# Mutating a Minibinder Against an Actinomycete Transcriptional Regulator

The target is a transcriptional regulator from Actinomycetes.

Target sequence: MPERQQVRVTLRQLLESMDGMPAYVGGARSEILAWNRMAAALFGDWGQLPPAERNWSRLTFLSPDYRRLFLDWDSKASDMVSYLRLYAGQHPDDPDLSALVGELSVKSEEFRRLWATHDVKEKGHGVKRMRHPLVGELTLAYETLYLPDDAEQYLCVYHAEPGSPSAEALCLLASWGVDAAEAQSNSTRSR

Starting binder sequence: SLEEDEEIYRDAKEIAKAEYRRMRRRFRENGGDRSNAAFRRSVRVYRRLQRVVARLGRRVERRRR

Folding the sequences together gives this model.
């Protein structure tokens, strides 16, 4: 099992400053290394998973919940494999990557098929359409931010067009799926 | 420490500068169209980064005094 990477302090600081924008710090092998409360509200609480399972490739290909969350799952899956393929070409002797690819190849025919295409792609920007169990459909833009001297960690931020239904949905997630709503329920329940 | 705060500030400025370059590139590539979606996404992210950098800069200045 791969060791958990130390998150760069700058990325952790930026992550904490992204109020209202779901954001996470990712690793080069699609690890999910850190995330803010909005990301947890949007994508689920990754803290409930063992560290080795906090990995976008594993969640994309092995979790039915994430398959249902992403309306354009086929595109997400294809991009994910292309990102891993690029990293593999740059680091042919990385045993943690080999272990991840080997496991996914055994467990997912879809992963095996996509891996065999040899398509490569750099992480970038785009739009994700999602179906969230609490707020319904969201269309969120995302951007990938890199440190100038470290290509192995990145900050991915999601945001909605101001005034859009998706912006309103993010506001609802900030109010509902958050500590304040749970604290309110616990307070009324204990009386 | 001040040394840690200065490093964080320096790194945050570099991240913001990289996003500024992306924003300019998107503007140039779309022929100067301010309504272009990719350009507007870069503007939104860049503005958030500018606020963070400003806050970090003030913190560093206070600790140097």
């Amino acid at each position: 099992m791969p060791e958990r990477q130390q998150v760069r302090v700058t990325l952790r600081q930026l992550l904490e400053s992204m109020d209202g924008m779901p954001a996470y710090v990712g690793g080069a092998r699609s690890e999910i290394l850190a995330w803010n409360r909005m990301a947890a509200a949007l994508f689920g609480d990754w803290g409930q998973l063992p560290p080795a399972e906090r990995n976008w490739s594993r969640l994309t290909f092995l979790s039915p919940d994430y398959r249902r969350l992403f309306l354009d799952w086929d595109s997400k899956a294809s991009d994910m494999v292309s990102y891993l393929r690029l990293y593999a070409g740059q680091h042919p002797d990385d045993p943690d990557l080999s272990a991840l690819v080997g496991e996914l190849s055994v467990k997912s025919e879809e992963f095996r098929r996509l891996w065999a295409t040899h398509d490569v792609k750099e992480k970038g920007h785009g739009v994700k359409r999602m179906r969230h169990p609490l707020v319904g459909e969201l269309t969120l833009a995302y951007e990938t931010l890199y440190l100038p001297d470290d290509a192995e960690q990145y900050l991915c931020v999601y945001h909605a067009e101001p005034g859009s239904p998706s912006a309103e949905a993010l506001c609802l997630l900030a109010s509902w799926g958050v500590d304040a709503a749970e604290a309110q329920s616990n307070s009324t329940r204990s009386r | 420490s001040l040394e840690e705060d200065e490093e964080i500030y320096r790194d945050a400025k570099e991240i913001a500068k990289a996003e500024y370059r992306r924003m300019r590139r998107r503007f140039r590539e779309n022929g100067g169209d301010r309504s272009n979606a990719a350009f507007r996404r870069s503007v939104r992210v860049y503005r958030r980064l500018q606020r963070v950098v400003a806050r970090l800069g003030r913190r560093v200045e206070r600790r140097r005094r």

Both the structures and the outcomes below are a computer model's reading of the interface; none of them was measured in a laboratory.

## 1. p.Ile8Leu

The starting design served as the first reference. Its Ile8, on helix 1, rested against target Val9 and Gln13. The mutation exchanged it for leucine, a side chain of the same size and greasiness but with its branch one carbon further out.

As for p.Ile8Leu, the binder was predicted to end up binding much worse, so isoleucine stayed. The model did not settle on a placement it could trust, which leaves no new contacts to read. Since size and polarity hardly changed, the likeliest reason is the difference in side-chain shape.

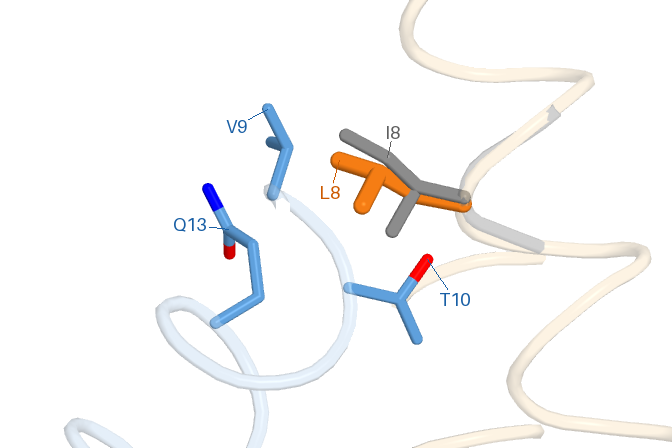
Close-up of p.Ile8Leu laid onto the earlier design's pose, with the old side chain in gray, the new one in orange, and target Val9, Thr10 and Gln13 in blue. Only one of the repeated predictions is pictured each time, with dashes for its possible hydrogen bonds; only those that persist from model to model count as bonds in the text.

## 2. p.Ile15Met

Ile15 sits two helical turns further along helix 1. In the reference it lay among target Leu14, Leu145 and Leu147, a thoroughly nonpolar neighborhood. Methionine is also nonpolar, but longer and more flexible.

In terms of binding the target, p.Ile15Met presumably made the binder inferior to the reference, by a plain margin, and it was not kept. Again no trustworthy pose emerged. A floppier chain may have suited the space between the leucines less well than the compact, branched isoleucine.

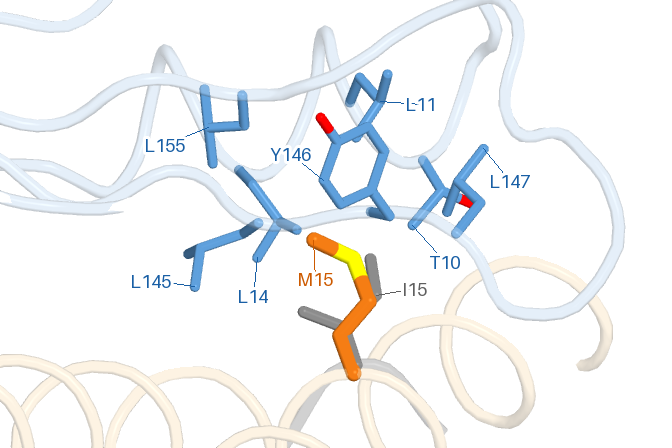
Close-up of p.Ile15Met, with target Thr10, Leu11, Leu14, Leu145, Tyr146, Leu147 and Leu155 drawn.

## 3. p.Ala38Val/p.Arg41Lys/p.Val45Ala

This variant carried three mutations on helix 2. Ala38 made only marginal contact with target His125. Arg41 lay against Ala141 and His159 and formed a salt bridge with Glu143. Val45 covered Glu143, Leu145 and Val157. The changes added bulk at 38, kept the positive charge at 41 and removed bulk at 45.

The triple variant probably bound far less strongly, and the reference stood. The interface could not be modelled with confidence. Losing nonpolar surface at position 45 is a plausible contributor, but the three mutations were never separated, so none can be blamed alone.

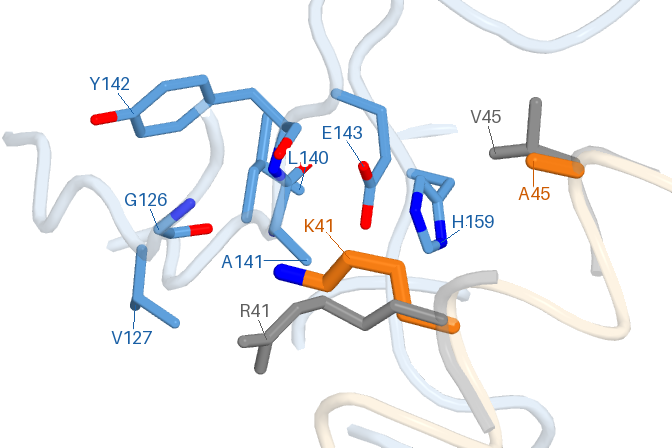
Close-up of p.Arg41Lys and p.Val45Ala laid onto the earlier design's pose, with target Gly126, Val127, Leu140, Ala141, Tyr142, Glu143 and His159 drawn.

## 4. p.Asp11Leu

Asp11, on helix 1, paired with target Arg8 in a salt bridge, hydrogen-bonded to Thr10 and touched Leu147. The mutation replaced this charged residue with a nonpolar one, giving up the polar interactions.

As for p.Asp11Leu, the binder was predicted to end up binding better. The mutation was carried forward, and this variant became the reference. Leu11 now lay against target Leu11, Leu14 and Pro148. Nearby, binder Glu7 gained contact with Thr10, and Ile8 exchanged Val9 for Leu14. On helix 2, Arg41 gained a hydrogen bond to His125, while Arg48 and Val52 lost contacts with Met18 and Leu14 respectively. The likely reason is that a nonpolar side chain suited this largely nonpolar patch better than a charged one.

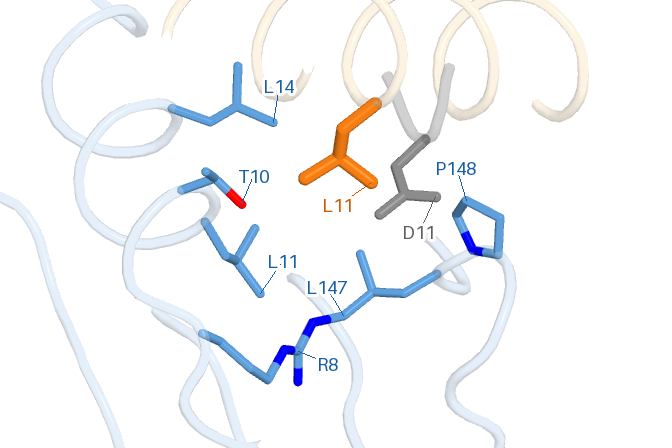
Close-up of p.Asp11Leu, with target Arg8, Thr10, Leu11, Leu14, Leu147 and Pro148 drawn.

## 5. p.Glu14Ala

Glu14, on helix 1, rested against target Pro148, with no charged partner there. Alanine cut its side chain back to a single methyl group.

In terms of binding the target, p.Glu14Ala presumably made the binder inferior to the reference, and glutamate was retained. The model offered no pose firm enough to show what replaced the old contact. Probably the short alanine left Pro148 less well covered.

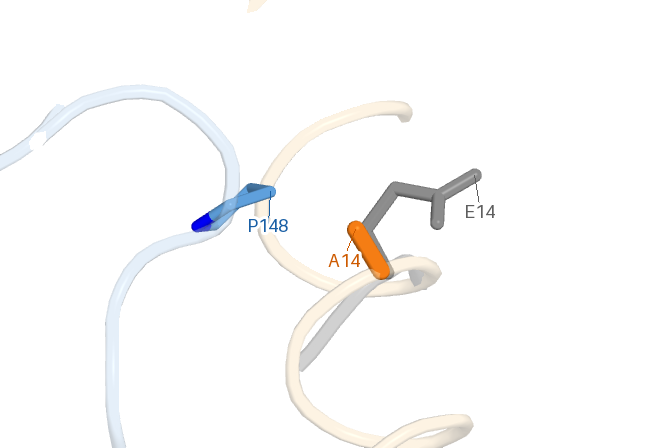
Close-up of p.Glu14Ala, with target Pro148 drawn.

## 6. p.Glu19Tyr

Glu19, on helix 1, sat close to target Glu143, so two negative charges faced each other. Tyrosine removed the binder's charge and brought in a large aromatic ring with a hydroxyl group.

The p.Glu19Tyr variant probably bound about as strongly as the reference, which was left unchanged. Tyr19 hydrogen-bonded to Glu143 and covered Leu145, and binder Arg22 picked up contact with Tyr146. Across on helix 2, however, Arg41 lost its hydrogen bond to His125, Arg44 its contact with His159, and Val45 its contact with Val157. The local gains may simply have been offset by these losses.

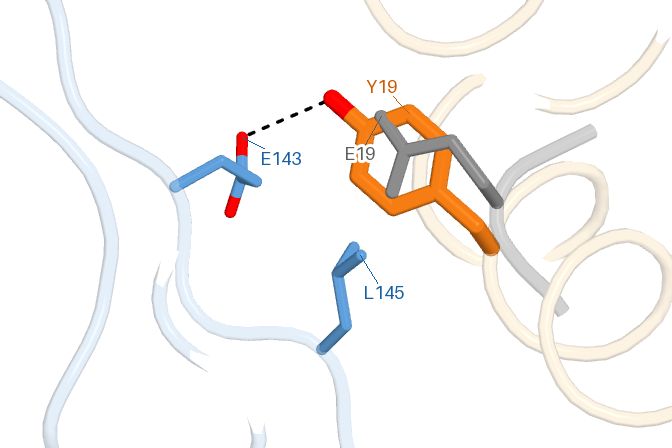
Close-up of p.Glu19Tyr, with target Glu143 and Leu145 drawn.

## 7. p.Arg22His

Arg22, on helix 1, did two jobs: it formed a salt bridge with target Glu143, and its side chain hydrogen-bonded to the backbone of Thr144. Histidine is shorter and, near neutral pH, mostly uncharged.

As for p.Arg22His, the binder was predicted to end up binding worse, and arginine remained in the reference. His22 only grazed Glu143 and Thr144, with both former interactions gone. Binder Glu19 gained contact with Leu145, but Arg41 lost its hydrogen bond to His125. The likely reason is the loss of a long, positively charged side chain opposite Glu143.

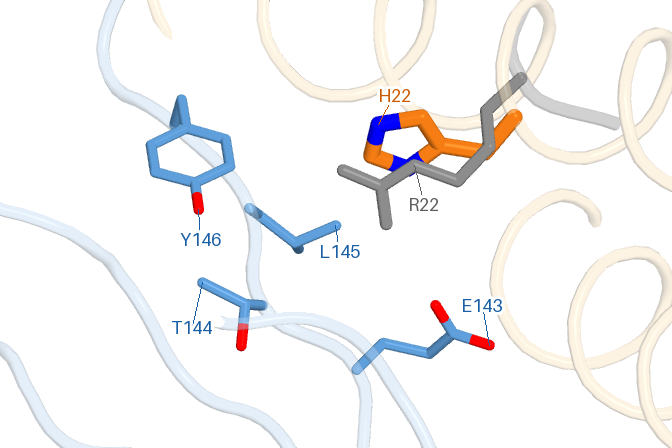
Close-up of p.Arg22His, with target Glu143, Thr144, Leu145 and Tyr146 drawn.

## 8. p.Arg55Gly

Arg55, late in helix 2, hydrogen-bonded through its side chain to the backbone of target Ser17. Glycine has no side chain with which to do this.

In terms of binding the target, p.Arg55Gly presumably left the binder on par with the reference, and the mutation was not adopted. Gly55 made no lasting contact. Binder Arg48 also lost a hydrogen bond to the backbone of Gly20, and Val52 its contact with Ser17. Losses like these might have been expected to lower the prediction, so the contacts do not explain the even result.

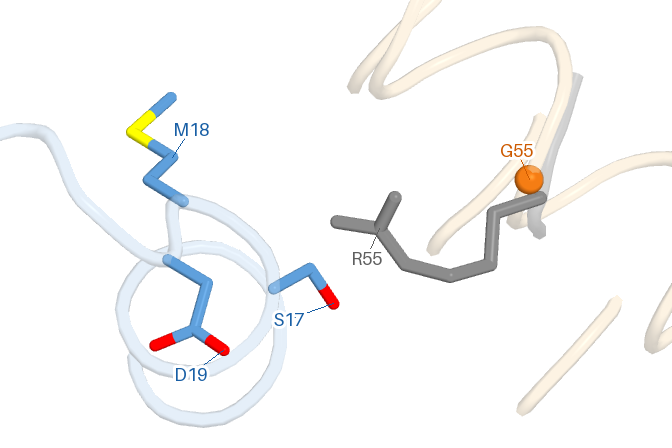
Close-up of p.Arg55Gly, with target Ser17, Met18 and Asp19 drawn.

## 9. p.Glu4Asp/p.Leu11Phe/p.Leu56Ser

Three positions changed together. Glu4, near the start of helix 1, brushed target Thr10 and Gln13. Binder Leu11 lay against target Leu11, Leu14 and Pro148. Leu56, on helix 2, lightly touched Leu14 and Ser17. The mutations shortened an acid, put an aromatic ring at position 11 and made position 56 polar.

The triple variant probably bound far less strongly, and none of its mutations was carried forward. It gave no dependable pose. The bulkier ring at position 11 may have fitted poorly, but its effect cannot be separated from those of the other two mutations.

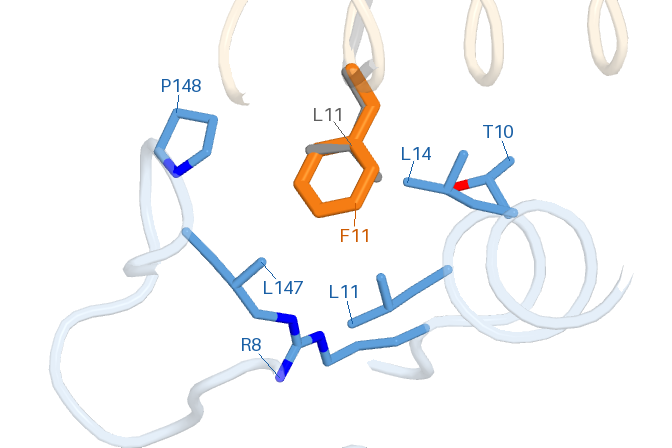
Close-up of p.Leu11Phe laid onto the earlier design's pose, with target Arg8, Thr10, Leu11, Leu14, Leu147 and Pro148 drawn.

## 10. p.Arg44Asn

Arg44, on helix 2, touched target His159, Glu161 and Pro162 and formed a salt bridge with Glu161. Asparagine is shorter and neutral, so the mutation gave up that charge pairing while keeping a polar group.

As for p.Arg44Asn, the binder was predicted to end up binding better. The mutation was kept, and the reference now carried Leu11 and Asn44. Asn44 still touched His159 and Pro162, and it hydrogen-bonded to His159 and to the backbone of Ala160. Binder Arg41 also gained contact with Val127. A compact polar side chain seemingly suited this polar edge well enough to outweigh the lost salt bridge.

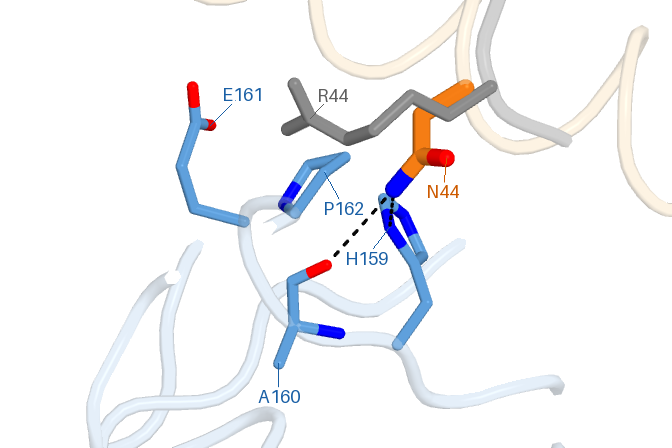
Close-up of p.Arg44Asn, with target His159, Ala160, Glu161 and Pro162 drawn.

## 11. p.Val45Ile

In the current reference, Val45 on helix 2 was in contact with target His159. Isoleucine adds one carbon to the same branched, nonpolar shape.

In terms of binding the target, p.Val45Ile presumably made the binder far inferior to the reference, so valine stayed. Yet Ile45 touched more of the target: Glu143, Val157 and His159. The only loss seen was the contact between binder Val52 and Met18. The contacts do not account for so large a drop.

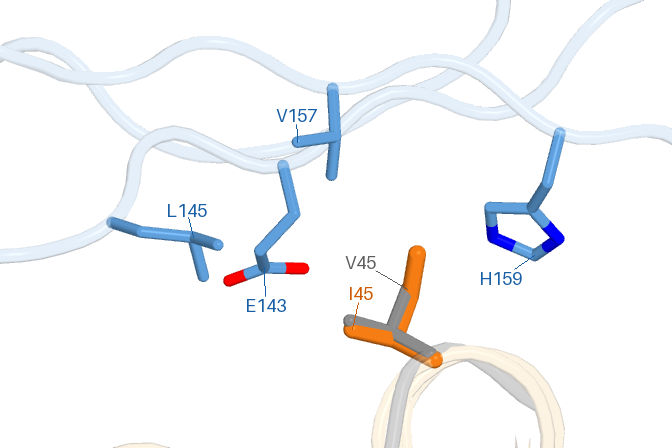
Close-up of p.Val45Ile, with target Glu143, Leu145, Val157 and His159 drawn.

## 12. p.Arg48Ala

Arg48, on helix 2, lay against target Met21. Alanine removed its long side chain and its positive charge.

The p.Arg48Ala variant probably bound far less strongly, and arginine was retained. Ala48 still touched Met21, while Glu19 gained contact with Leu145 and Val45 with Glu143. The losses came elsewhere on helix 2: Arg41 no longer touched His159, and Asn44 lost its hydrogen bonds to His159 and to the backbone of Ala160. The loss of those polar contacts may account for part of the drop.

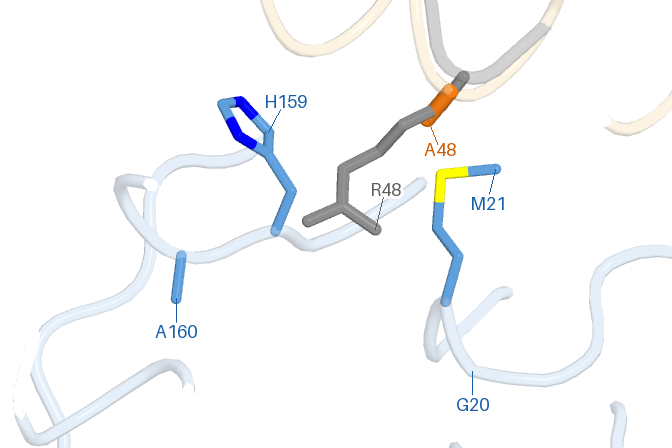
Close-up of p.Arg48Ala, with target Gly20, Met21, His159 and Ala160 drawn.

## 13. p.Ile15Ser

Position 15 was revisited. In the current reference, Ile15 was in contact with target Leu145. Serine is both smaller and polar.

As for p.Ile15Ser, the binder was predicted to end up binding much worse, and isoleucine stayed. No reliable pose was obtained. A small hydroxyl-bearing side chain most likely could not replace the nonpolar contact that isoleucine made.

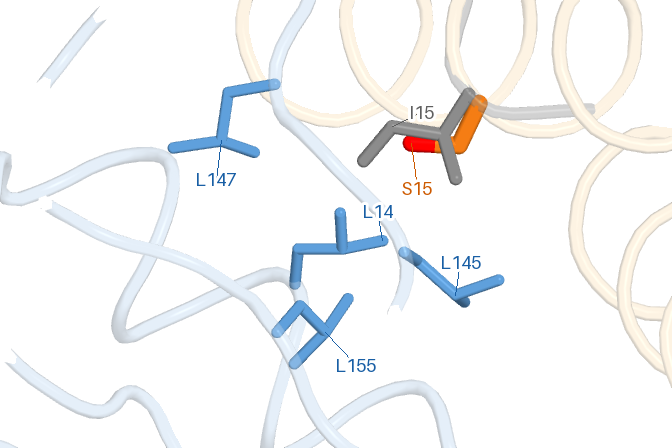
Close-up of p.Ile15Ser laid onto the earlier design's pose, with target Leu14, Leu145, Leu147 and Leu155 drawn.

## 14. p.Glu19Ala/p.Arg22Lys/p.Val45Ile

This variant combined three mutations. Glu19 sat near the like-charged target Glu143. Arg22 held Glu143 in a salt bridge and hydrogen-bonded to the backbone of Thr144. Val45 touched His159. The changes removed a negative charge, exchanged one positive side chain for another, and again enlarged position 45.

In terms of binding the target, the triple variant presumably made the binder far superior to the reference. All three mutations were carried forward, joining Leu11 and Asn44. Ala19 lay against Leu145, Lys22 preserved all of arginine's interactions, and Ile45 reached Tyr142, Glu143 and His159. Binder Leu11 exchanged Leu14 for Thr10, and Ile15 gained Leu155. On the debit side, binder Arg10 came near the like-charged Arg8, Arg41 lost contact with His159, and Asn44 lost its hydrogen bond to that residue. Relief of the repulsion at Glu143 may have helped, but the gain belongs to the combination; p.Val45Ile alone had been predicted to do harm.

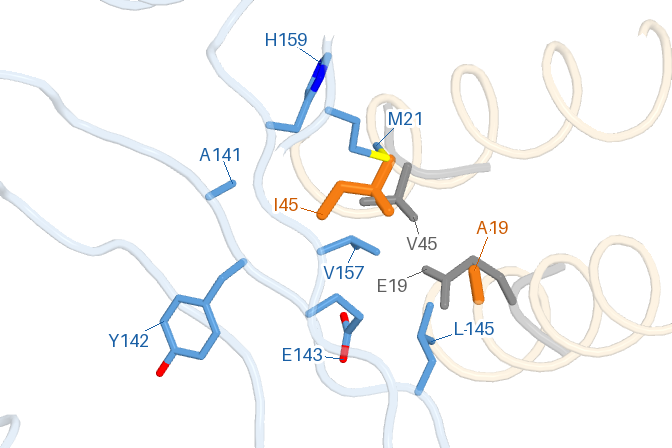
Close-up of p.Val45Ile and p.Glu19Ala, with target Met21, Ala141, Tyr142, Glu143, Leu145, Val157 and His159 drawn.

## 15. p.Arg26Gln

Arg26, on helix 1, touched target His125, hydrogen-bonded to it, and formed a salt bridge with Glu143. Glutamine is polar but uncharged.

The p.Arg26Gln variant probably bound about as strongly as the reference, which kept its arginine. Gln26 still lay against His125, but the hydrogen bond and the salt bridge were gone. Perhaps their loss mattered little because Lys22 also paired with Glu143.

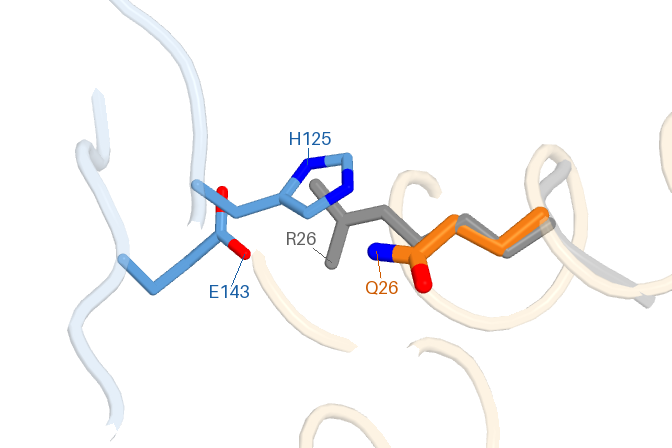
Close-up of p.Arg26Gln, with target His125 and Glu143 drawn.

## 16. p.Ile8Thr/p.Ile15Tyr/p.Lys22Arg

All three mutations were on helix 1. Ile8 lay against target Thr10, Gln13 and Leu14; Ile15 against Leu145, Leu147 and Leu155. Lys22 paired with Glu143 and hydrogen-bonded to the backbone of Thr144. The variant introduced a polar residue, a large aromatic one, and a return to arginine.

As for this triple variant, the binder was predicted to end up binding much worse, and the reference did not change. Thr8 hydrogen-bonded to Gln13 and to the backbone of Thr10, and Tyr15 touched Leu11 and Leu14 in addition to the earlier leucines. Arg22 kept its salt bridge but lost the hydrogen bond to the backbone of Thr144. More contacts did not mean a better prediction; tyrosine's bulk may have been hard to accommodate, though the mutations were not tested apart.

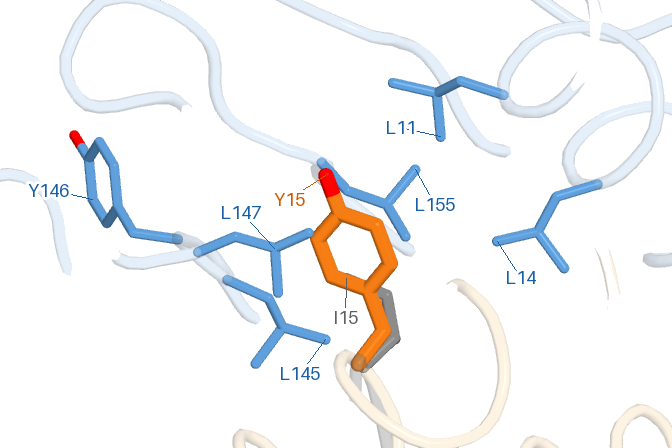
Close-up of p.Ile15Tyr, with target Leu11, Leu14, Leu145, Tyr146, Leu147 and Leu155 drawn.

## 17. p.Leu49Ala

Leu49, on helix 2, made only light contact with target Met18, Met21 and Leu145. Alanine kept the position nonpolar but removed most of its bulk.

In terms of binding the target, p.Leu49Ala presumably made the binder far inferior to the reference, and leucine stayed. Ala49 held no lasting contact, and Ile15 exchanged Leu145 for Leu14. Binder Glu7 was also no longer close to the like-charged Asp149. Lost nonpolar bulk is the probable reason, although such light contacts do not fully explain so large an effect.

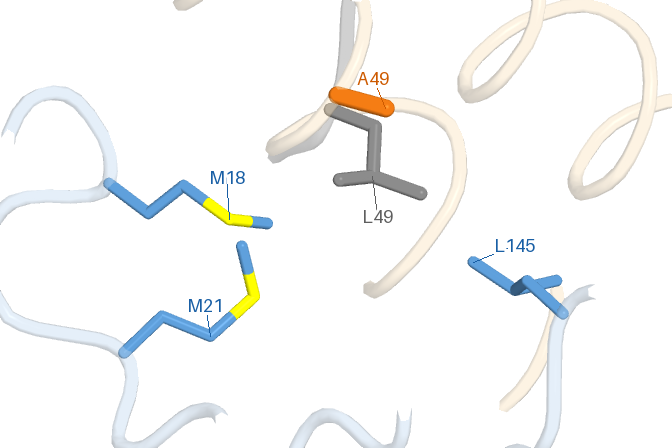
Close-up of p.Leu49Ala, with target Met18, Met21 and Leu145 drawn.

## The best design

The overall best was the variant from section 14, carrying p.Asp11Leu/p.Glu19Ala/p.Arg22Lys/p.Arg44Asn/p.Val45Ile. It was predicted to bind far more strongly than the starting design.

Final binder sequence: SLEEDEEIYRLAKEIAKAAYRKMRRRFRENGGDRSNAAFRRSVNIYRRLQRVVARLGRRVERRRR

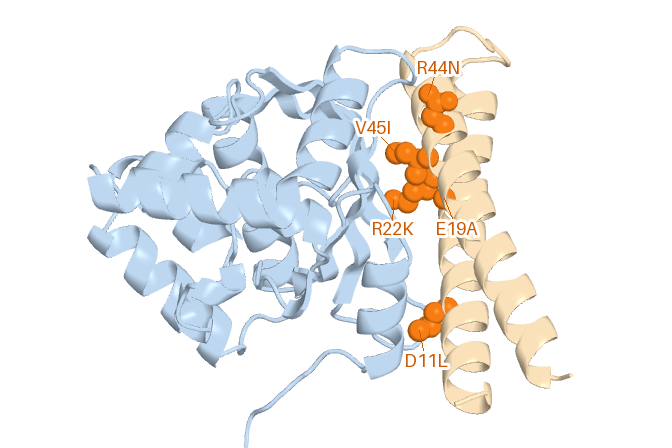
The whole final complex, with the target in pale blue, the binder in pale orange, and the side chains that differ from the start as orange spheres.

## What this target wants from a binder

The predictions favored a nonpolar ridge on helix 1. Position 15 faces the target's leucines and called for isoleucine: methionine and serine each did worse, and tyrosine appeared only in a losing combination. Position 8 also favored isoleucine, since even leucine was costly. Position 11 preferred leucine to aspartate; phenylalanine there was tested only within a losing trio. Glutamate at 14 was better than alanine, apparently for its reach over Pro148.

Glu143 favored a long, positive side chain at position 22. Arginine and lysine both paired with it, whereas histidine did worse. At position 19, alanine belonged to the most successful combination and tyrosine was neutral, so glutamate was not needed beside Glu143. Position 26 tolerated the loss of its charge.

On helix 2, the predictions favored asparagine over arginine at 44, near His159 and Pro162. They also favored keeping arginine at 48 and leucine at 49, where alanine was costly in both cases. Position 55 tolerated glycine. Position 45 seemed to depend on its surroundings: isoleucine looked harmful alone but was part of the best combination, so it is best tested together with its neighbors.

What to avoid, then, is trimming or reshaping the nonpolar side chains at 8, 15 and 49, or giving up the positive charge at 22. Nor should contacts simply be counted: some variants touched more of the target and were still predicted to bind much worse.